# Fitting a nanobody to L-rhamnose mutarotase

How does a binder grip a surface that is crowded with charges of both signs? On L-rhamnose mutarotase from Blautia, the site is mostly helical. Basic K66, K75 and R76 lie among acidic E62, E63, E72 and D82, with small nonpolar patches between them and W96 on a loop. Covering a charged group strips away its water, a cost that hydrogen bonds, salt bridges and close packing must repay.

Target sequence: MKRFGEVIKVKPEKFEEYKKLHNEIWPSIVQKQKEANMQNFTIFYRDGYLFKYFEYVGDNYEEDMKKLAADEENKRWLTFTDPCQEPVETAGEQEWWAPMENIFHIL

Starting nanobody: QVQLQESGGGLVQAGGSLRLSCAASGSPVSTYATTWYRQAPGKQREWVATMTISGRLYYASSVEGRFTLSRDNAKNTVYLQMNSLKPEDTAVYYCNLIYGPADYWGQGTQVTVSS

Backbone model:
Amino acid sequence: MKRFGEVIKVKPEKFEEYKKLHNEIWPSIVQKQKEANMQNFTIFYRDGYLFKYFEYVGDNYEEDMKKLAADEENKRWLTFTDPCQEPVETAGEQEWWAPMENIFHIL
Amino acid sequence: QVQLQESGGGLVQAGGSLRLSCAASGSPVSTYATTWYRQAPGKQREWVATMTISGRLYYASSVEGRFTLSRDNAKNTVYLQMNSLKPEDTAVYYCNLIYGPADYWGQGTQVTVSS
């Protein structure tokens, strides 16, 4: 099991839309994330930032993320959610969500 | 209404390069997620690469490091630069644009890589 934390900004004028999209999440997206071996997928909000946490329980993270990126329903979903978001200033050139360092965990 | 025209296919020797173009009309290509697919004879359509609506790039493992997506908004065109081509890359290549419920396809361009 691997634990991931990622951060992005949400545009202030899009936050209510962003919450509504997730409150009405498509069942197909829930299924595709499960097929990508993700669990406990959670997004927190504070002060204009979205903080994503999820756990990965698969055997090949890179391949599962590529399958998810290739998925038609996931691509269509992201056309609604990505316009609500803006990368943090420290995000790398190829990063939308910026990875956060995992500095502590207890069972 | 968005119409797509793929071009740039052809015959090339193994190790060679081609650049495919997907020219869009009717709407800015930058408003869509863009995907290249390919289909070899007798096989199912295979995902090759995607540029998300935010501009992030994802590649199939079979092409990563050899193929590069890019976009030229002034020409309303997305490109697939294909280097170090292999006979296994032989296929008809299709451009696909997605935004919300909208889904547009080109007619495809043939790429043939000889050994």

Numbering runs sequentially along each chain, not by an antibody scheme. All structures and binding effects here are computed, not measured, and may be mistaken. Each candidate mutates the incumbent, the best nanobody so far, which is initially the starting sequence.

## 1. G100D

Q: Is the G100D candidate predicted to lose or gain affinity relative to the incumbent?

A: It loses a great deal. In CDR3, the G100 backbone hydrogen-bonds to target R76 and T79. With aspartate, no reliable binding pose emerges. An acid near arginine looks attractive, but this close backbone approach may leave no room for a side chain.

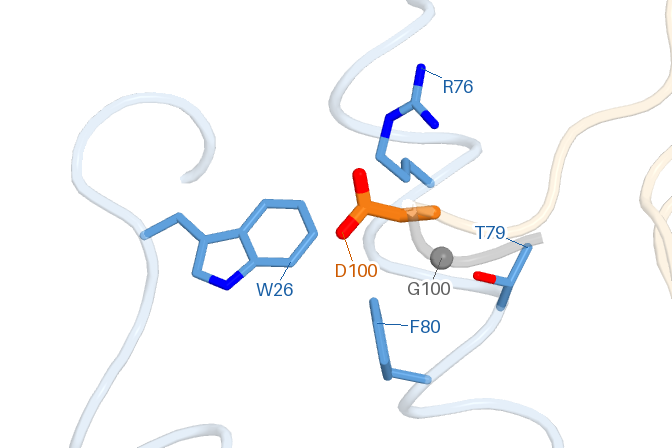
G100D overlaid on the earlier pose, with the old residue gray, the new one orange, and target W26, R76, T79 and F80 blue. Throughout, dashed lines are the polar contacts of just the one model drawn; a bond that most other predictions lack is treated as absent in the text.

## 2. R56Y

Q: Should I expect R56Y to leave binding intact, or change it?

A: Expect a change, much for the worse. R56 in CDR2 lies against target W96, whereas the tyrosine candidate has no dependable placement. Arginine can lay its positive charge over an aromatic face, an interaction tyrosine may be unable to replace.

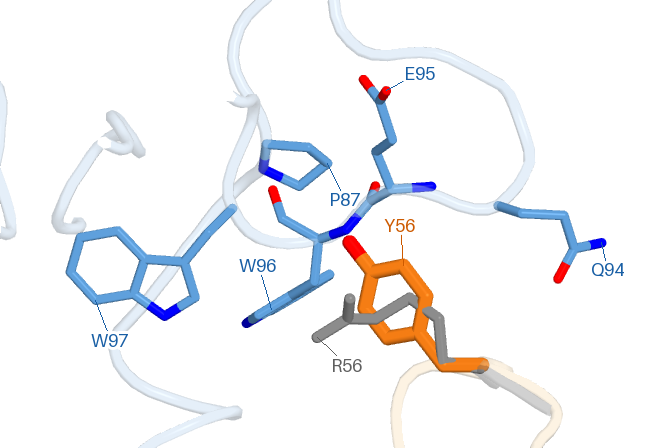
R56Y overlaid on the earlier pose, near target Q94, E95, W96 and W97.

## 3. T52L and I98G

Q: Do T52L and I98G leave predicted affinity intact?

A: No, it drops sharply. T52 in CDR2 only grazes target D82, while I98 in CDR3 rests against target R76. The candidate's pose is uncertain. Glycine removes a packing side chain and loosens the loop, a plausible cause, though leucine may contribute.

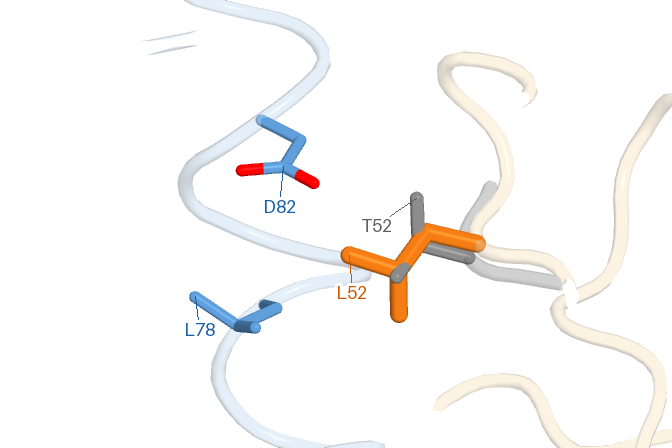
T52L overlaid on the earlier pose, beside target L78 and D82.

## 4. L57I and I98F

Q: In the model, do L57I and I98F help or hurt?

A: They hurt badly. L57 in CDR2 brushes target Q94 and I98 meets target R76, but the mutated nanobody cannot be placed with confidence. A rigid ring may be too bulky at 98, or the shifted branch at 57 may disturb CDR2.

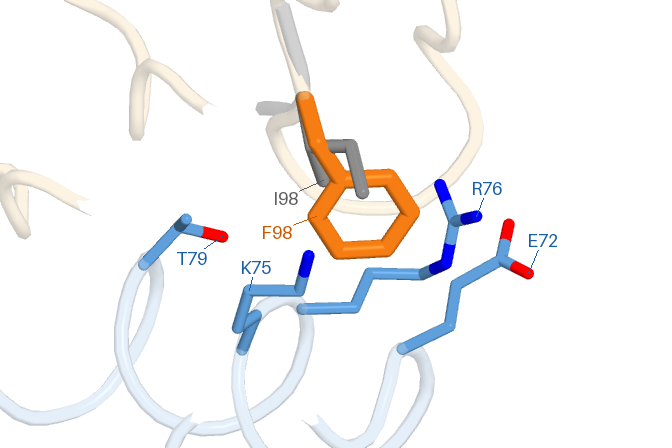
I98F overlaid on the earlier pose, among target E72, K75, R76 and T79.

## 5. T50Q and Y99E

Q: Does predicted affinity rise or fall with T50Q and Y99E?

A: It falls steeply. T50 in CDR2 lightly touches target A69 and K75, and Y99 in CDR3 leans on target T79. No trustworthy pose remains. Lengthening the first side chain could crowd the interface, while the second trades an aromatic surface for a charge.

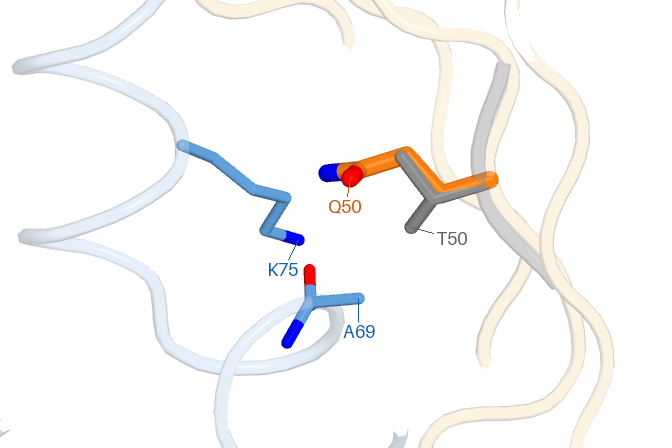
T50Q overlaid on the earlier pose, near target A69 and K75.

## 6. Y58N and I98N

Q: Should I expect Y58N and I98N to preserve binding or alter it?

A: Expect it to become far weaker. Y58 in CDR2 covers target A69, and I98 lies along target R76. With asparagines, the docking is unresolved. Both mutations replace hydrocarbon surface with a small polar amide, so either could undermine packing.

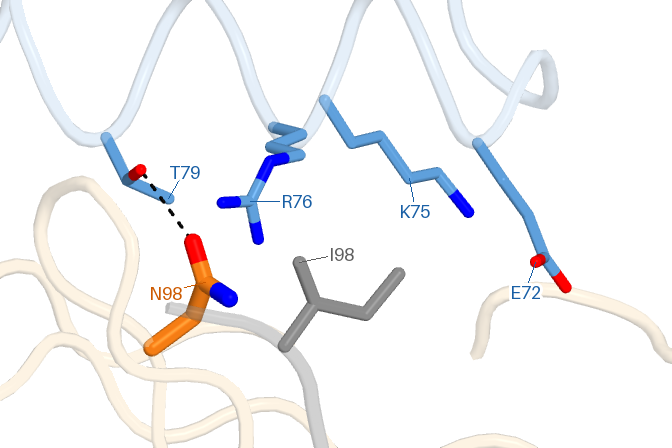
I98N with target E72, K75, R76 and T79.

## 7. V29I and A102R

Q: Is computed affinity intact after V29I and A102R?

A: No, it drops heavily. V29 in CDR1 has no consistent target contact, while the A102 backbone in CDR3 hydrogen-bonds to target R76. The candidate has no convincing pose. Repulsion between arginines is a reasonable suspect, but V29I is not tested separately.

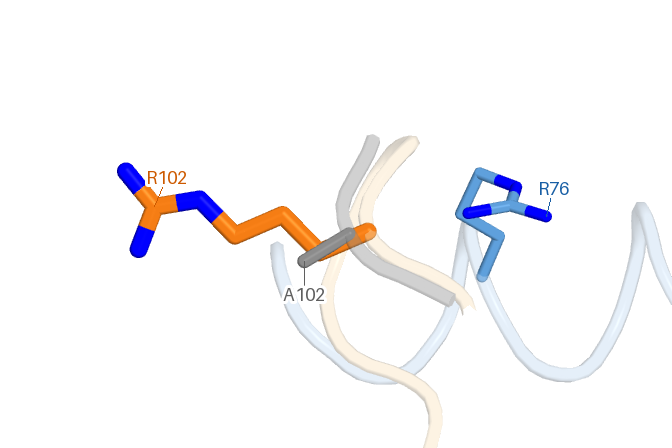
A102R overlaid on the earlier pose, beside target R76.

## 8. T34V

Q: Does T34V help or hurt predicted binding?

A: It helps, and this candidate becomes the incumbent. Neither threonine nor valine at this CDR1 position touches the target consistently, so contacts do not explain the gain. Swapping a hydroxyl for a methyl might steady the nanobody next to its T35, which hydrogen-bonds to target K75.

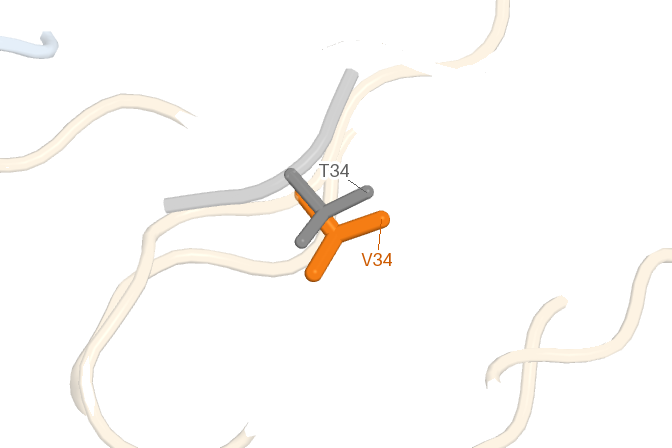
T34V, with no target residue close enough to draw.

## 9. Y58F and I98L

Q: With Y58F and I98L, is the nanobody predicted to lose or gain affinity?

A: It gains, and both mutations join T34V in the incumbent. F58 still covers target A69, so that contact needs no hydroxyl. L98 keeps isoleucine's contact with target R76 and also reaches K75, perhaps fitting their hydrocarbon stems better.

The gain comes although binder Y59 and A102 lose their backbone hydrogen bonds to target K66 and R76 respectively, and binder Y99 leaves target T79. Neither mutation can take the credit alone.

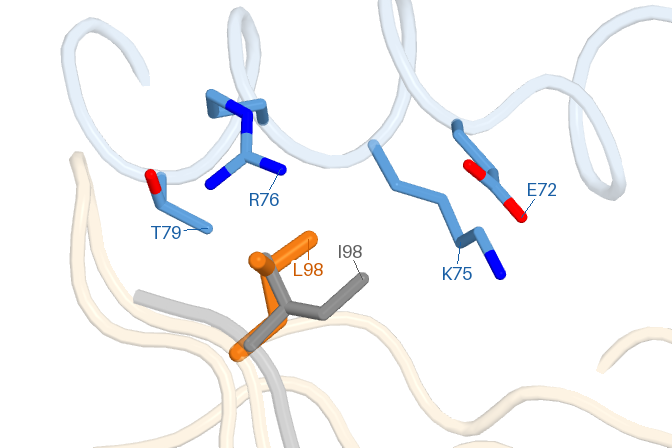
I98L among target E72, K75, R76 and T79.

## 10. G55H

Q: Should I expect G55H to change binding or leave it intact?

A: Expect it to stay about the same, so the incumbent stands. G55 in CDR2 makes no regular target contact, and histidine merely skims target Q94. This position seems to offer room but little to grip.

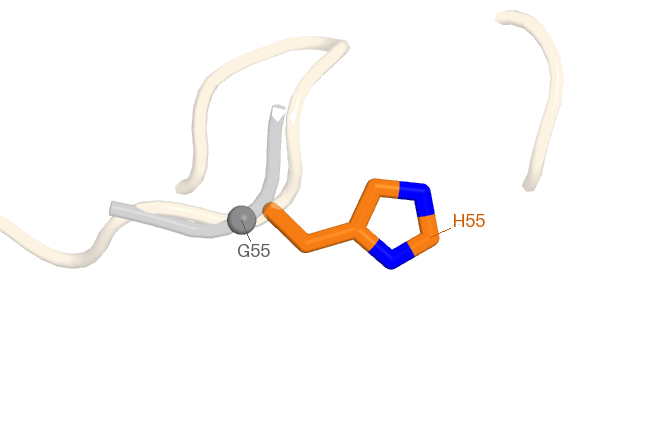
G55H, with no target residue near enough to be shown.

## 11. T50N

Q: Does T50N leave predicted affinity intact?

A: No, it drops. In the incumbent, T50 sits against target K75. Asparagine only brushes K75 and A69, and binder S61 loses its hydrogen bond to target K66. Threonine's compact, methyl-bearing shape probably suits the lysine better than an amide does, consistent with the earlier candidate containing T50Q.

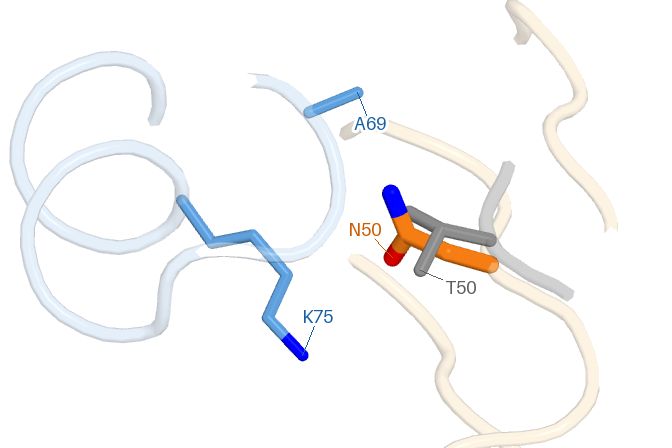
T50N near target A69 and K75.

## 12. I53Y

Q: Is I53Y predicted to help or hurt?

A: It hurts greatly. I53 in CDR2 nestles against target T79, D82 and P83. Tyrosine keeps D82 and P83 but loses T79, and framework W47 of the binder parts from target K66. The larger ring may shift how the whole nanobody sits.

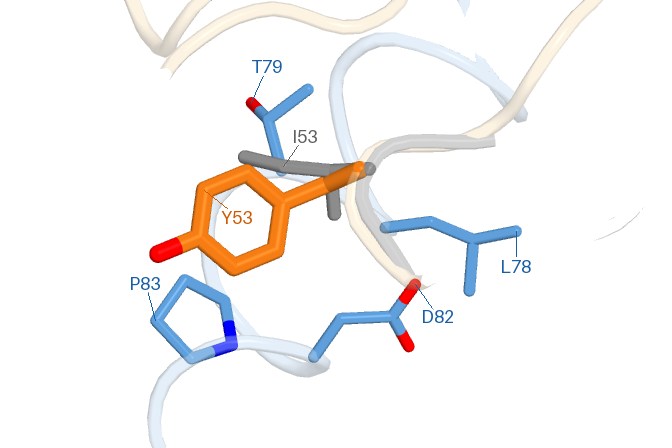
I53Y with target L78, T79, D82 and P83.

## 13. A102L

Q: Does the A102L candidate lose or gain affinity in the prediction?

A: Neither to any clear degree, and the incumbent keeps alanine. A102 now only grazes target R76, and leucine does the same. The extra hydrocarbon apparently finds nothing to bury itself against.

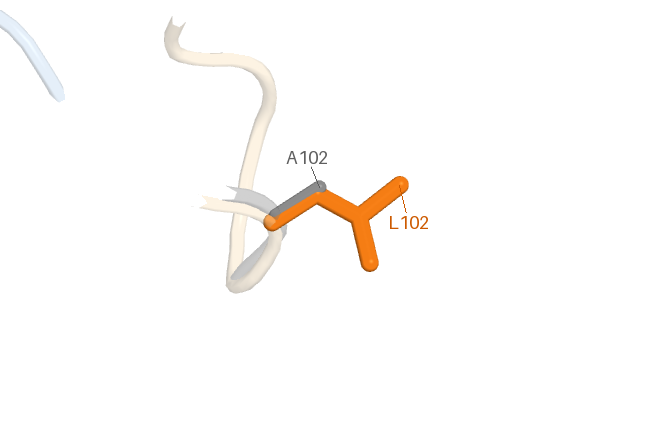
A102L, with no target residue within drawing range.

## 14. T35Y

Q: Should I expect binding to stay the same with T35Y, or change?

A: Expect a large change for the worse. T35 in CDR1 hydrogen-bonds to target K75, and tyrosine leaves the complex without a credible pose. It also carries a hydroxyl, but holds it much farther from the backbone, probably overshooting the lysine and crowding the interface.

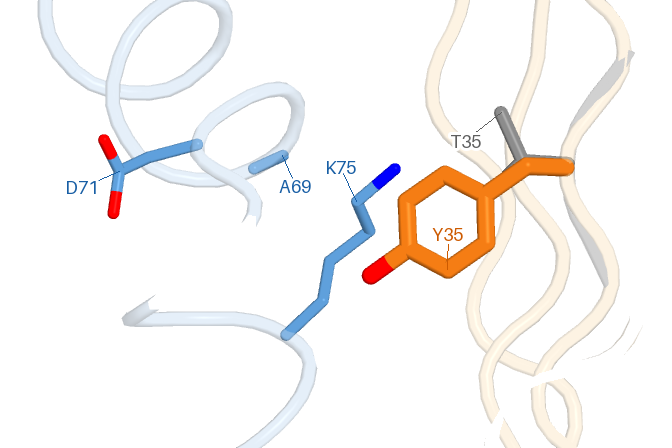
T35Y overlaid on the earlier pose, near target A69, D71 and K75.

## 15. G100S

Q: Is modelled affinity intact with G100S?

A: No, it falls a long way. The G100 backbone bonds to target R76 and T79, but serine yields no reliable pose. Since small, neutral serine fares as aspartate does, charge alone cannot be the explanation. The loop probably needs glycine's tiny size or its unusual backbone angles.

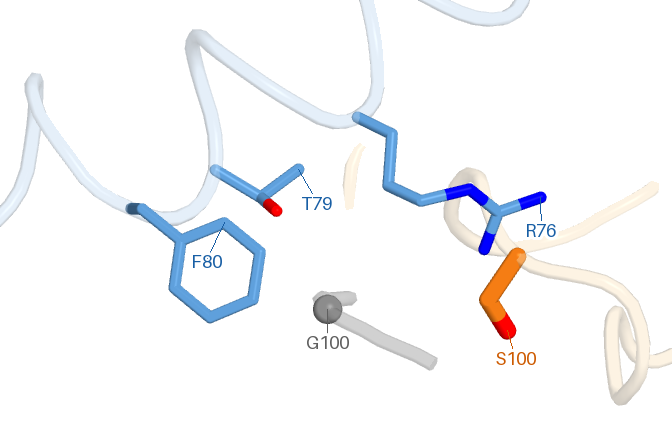
G100S overlaid on the earlier pose, beside target R76, T79 and F80.

## 16. L98Q

Q: Does L98Q help or hurt computed binding?

A: It hurts severely. L98 rests on target K75 and R76, while glutamine gives no settled pose. This single mutation suggests that the spot wants a nonpolar side chain despite its charged neighbors. The earlier candidates with glycine, phenylalanine and asparagine fit a preference for a medium-sized aliphatic residue.

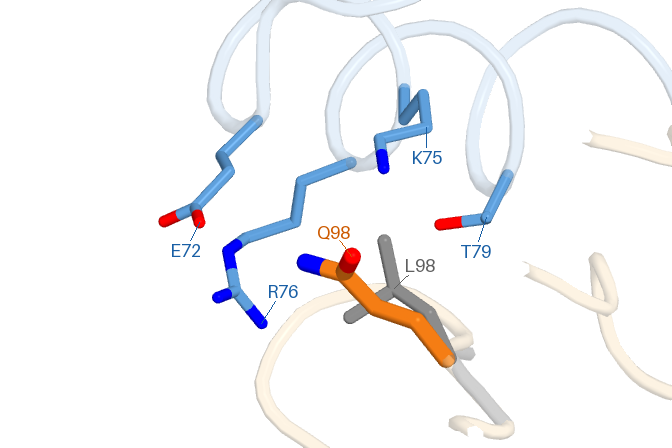
L98Q overlaid on the earlier pose, among target E72, K75, R76 and T79.

## 17. L98N and G100H

Q: Do L98N and G100H raise or lower predicted affinity?

A: They lower it drastically. L98 supplies packing against target K75 and R76, and G100 supplies backbone bonds to target R76 and T79. The candidate's placement is unreliable. A polar group at 98 or a ring at 100 could each be enough, given the single mutations at these positions.

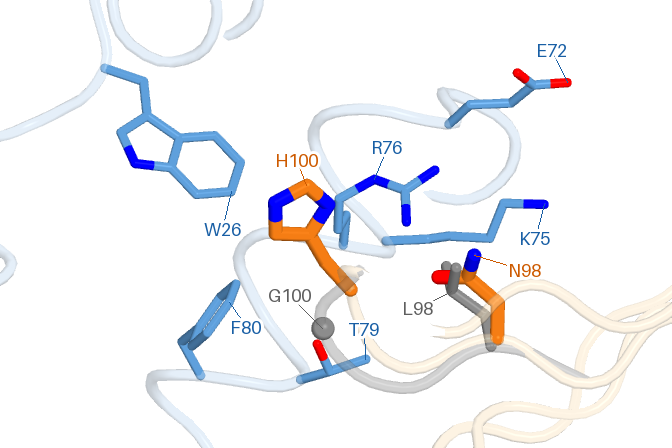
L98N and G100H overlaid on the earlier pose, near target K75, R76, T79 and F80.

## 18. A33L and T52L

Q: Should I expect A33L and T52L to maintain binding or change it?

A: Expect a change for the worse. A33 in CDR1 skims target T79, whereas L33 presses on K75 and T79. Position 52 trades a faint contact with target D82 for packing against L78, and binder L98 also reaches target T79.

Meanwhile, binder T35 loses its hydrogen bond to target K75, binder T50 leaves that lysine, and binder I53 leaves target D82. The new packing seems to displace more valuable interactions.

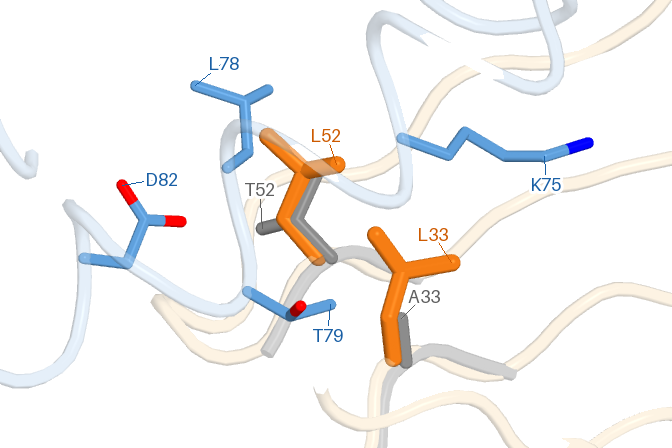
A33L and T52L with target K75, L78, T79 and D82.

## 19. I53K and R56I

Q: Do I53K and R56I leave expected affinity intact?

A: No, it drops greatly. I53 fits against target T79, D82 and P83, and R56 against target W96. The candidate lacks a dependable pose. Lysine could in principle pair with D82, but it gives up branched packing, while isoleucine at 56 lacks arginine's reach and charge. Either might be responsible.

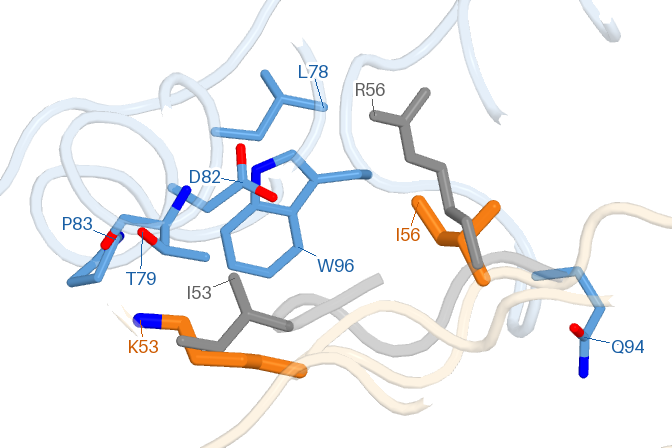
I53K and R56I overlaid on the earlier pose, near target T79, D82, P83 and W96.

## What this target wants

The best design is candidate 9, carrying T34V, Y58F and I98L. It is predicted to bind far better than the starting nanobody, with a moderately confident interface.

Final nanobody: QVQLQESGGGLVQAGGSLRLSCAASGSPVSTYAVTWYRQAPGKQREWVATMTISGRLFYASSVEGRFTLSRDNAKNTVYLQMNSLKPEDTAVYYCNLLYGPADYWGQGTQVTVSS

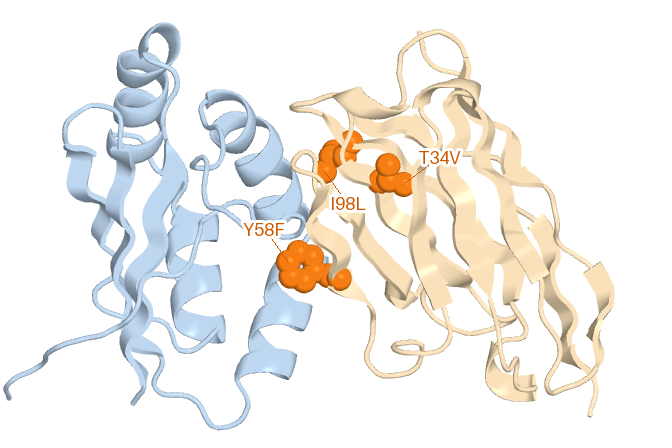
The final complex, with the target pale blue, the nanobody pale orange, and side chains that differ from the start as orange spheres.

Around target K75 and R76, the predictions favor polar partners combined with compact nonpolar packing. Binder T35 and Y37 hydrogen-bond to K75, T50 lies against it, and L98 contacts both basic residues. Binder D103 forms a salt bridge with R76, and glycine at 100 brings its backbone to R76 and T79.

In CDR2, the predictions favor branched I53 against target T79, D82 and P83, and arginine at 56 against target W96. Binder F58 keeps a ring on target A69, and binder S54 hydrogen-bonds to target D82.

The framework contributes too. Binder W47 covers target K66 and A70, and S61 hydrogen-bonds to target E63 and K66. Binder R45 pairs with target E72, and E64 with target K66, although E64 also lies near the like-charged target E62. These framework residues, like Y37, S54 and D103, are never mutated, so their importance is inferred from the structure alone.

Away from the contacts, valine is favored at 34, while H55 and L102 make little difference. The predictions argue against a side chain at 100, an amide at 50 or 98, tyrosine at 35, 53 or 56, and added bulk that displaces the contacts around target K75.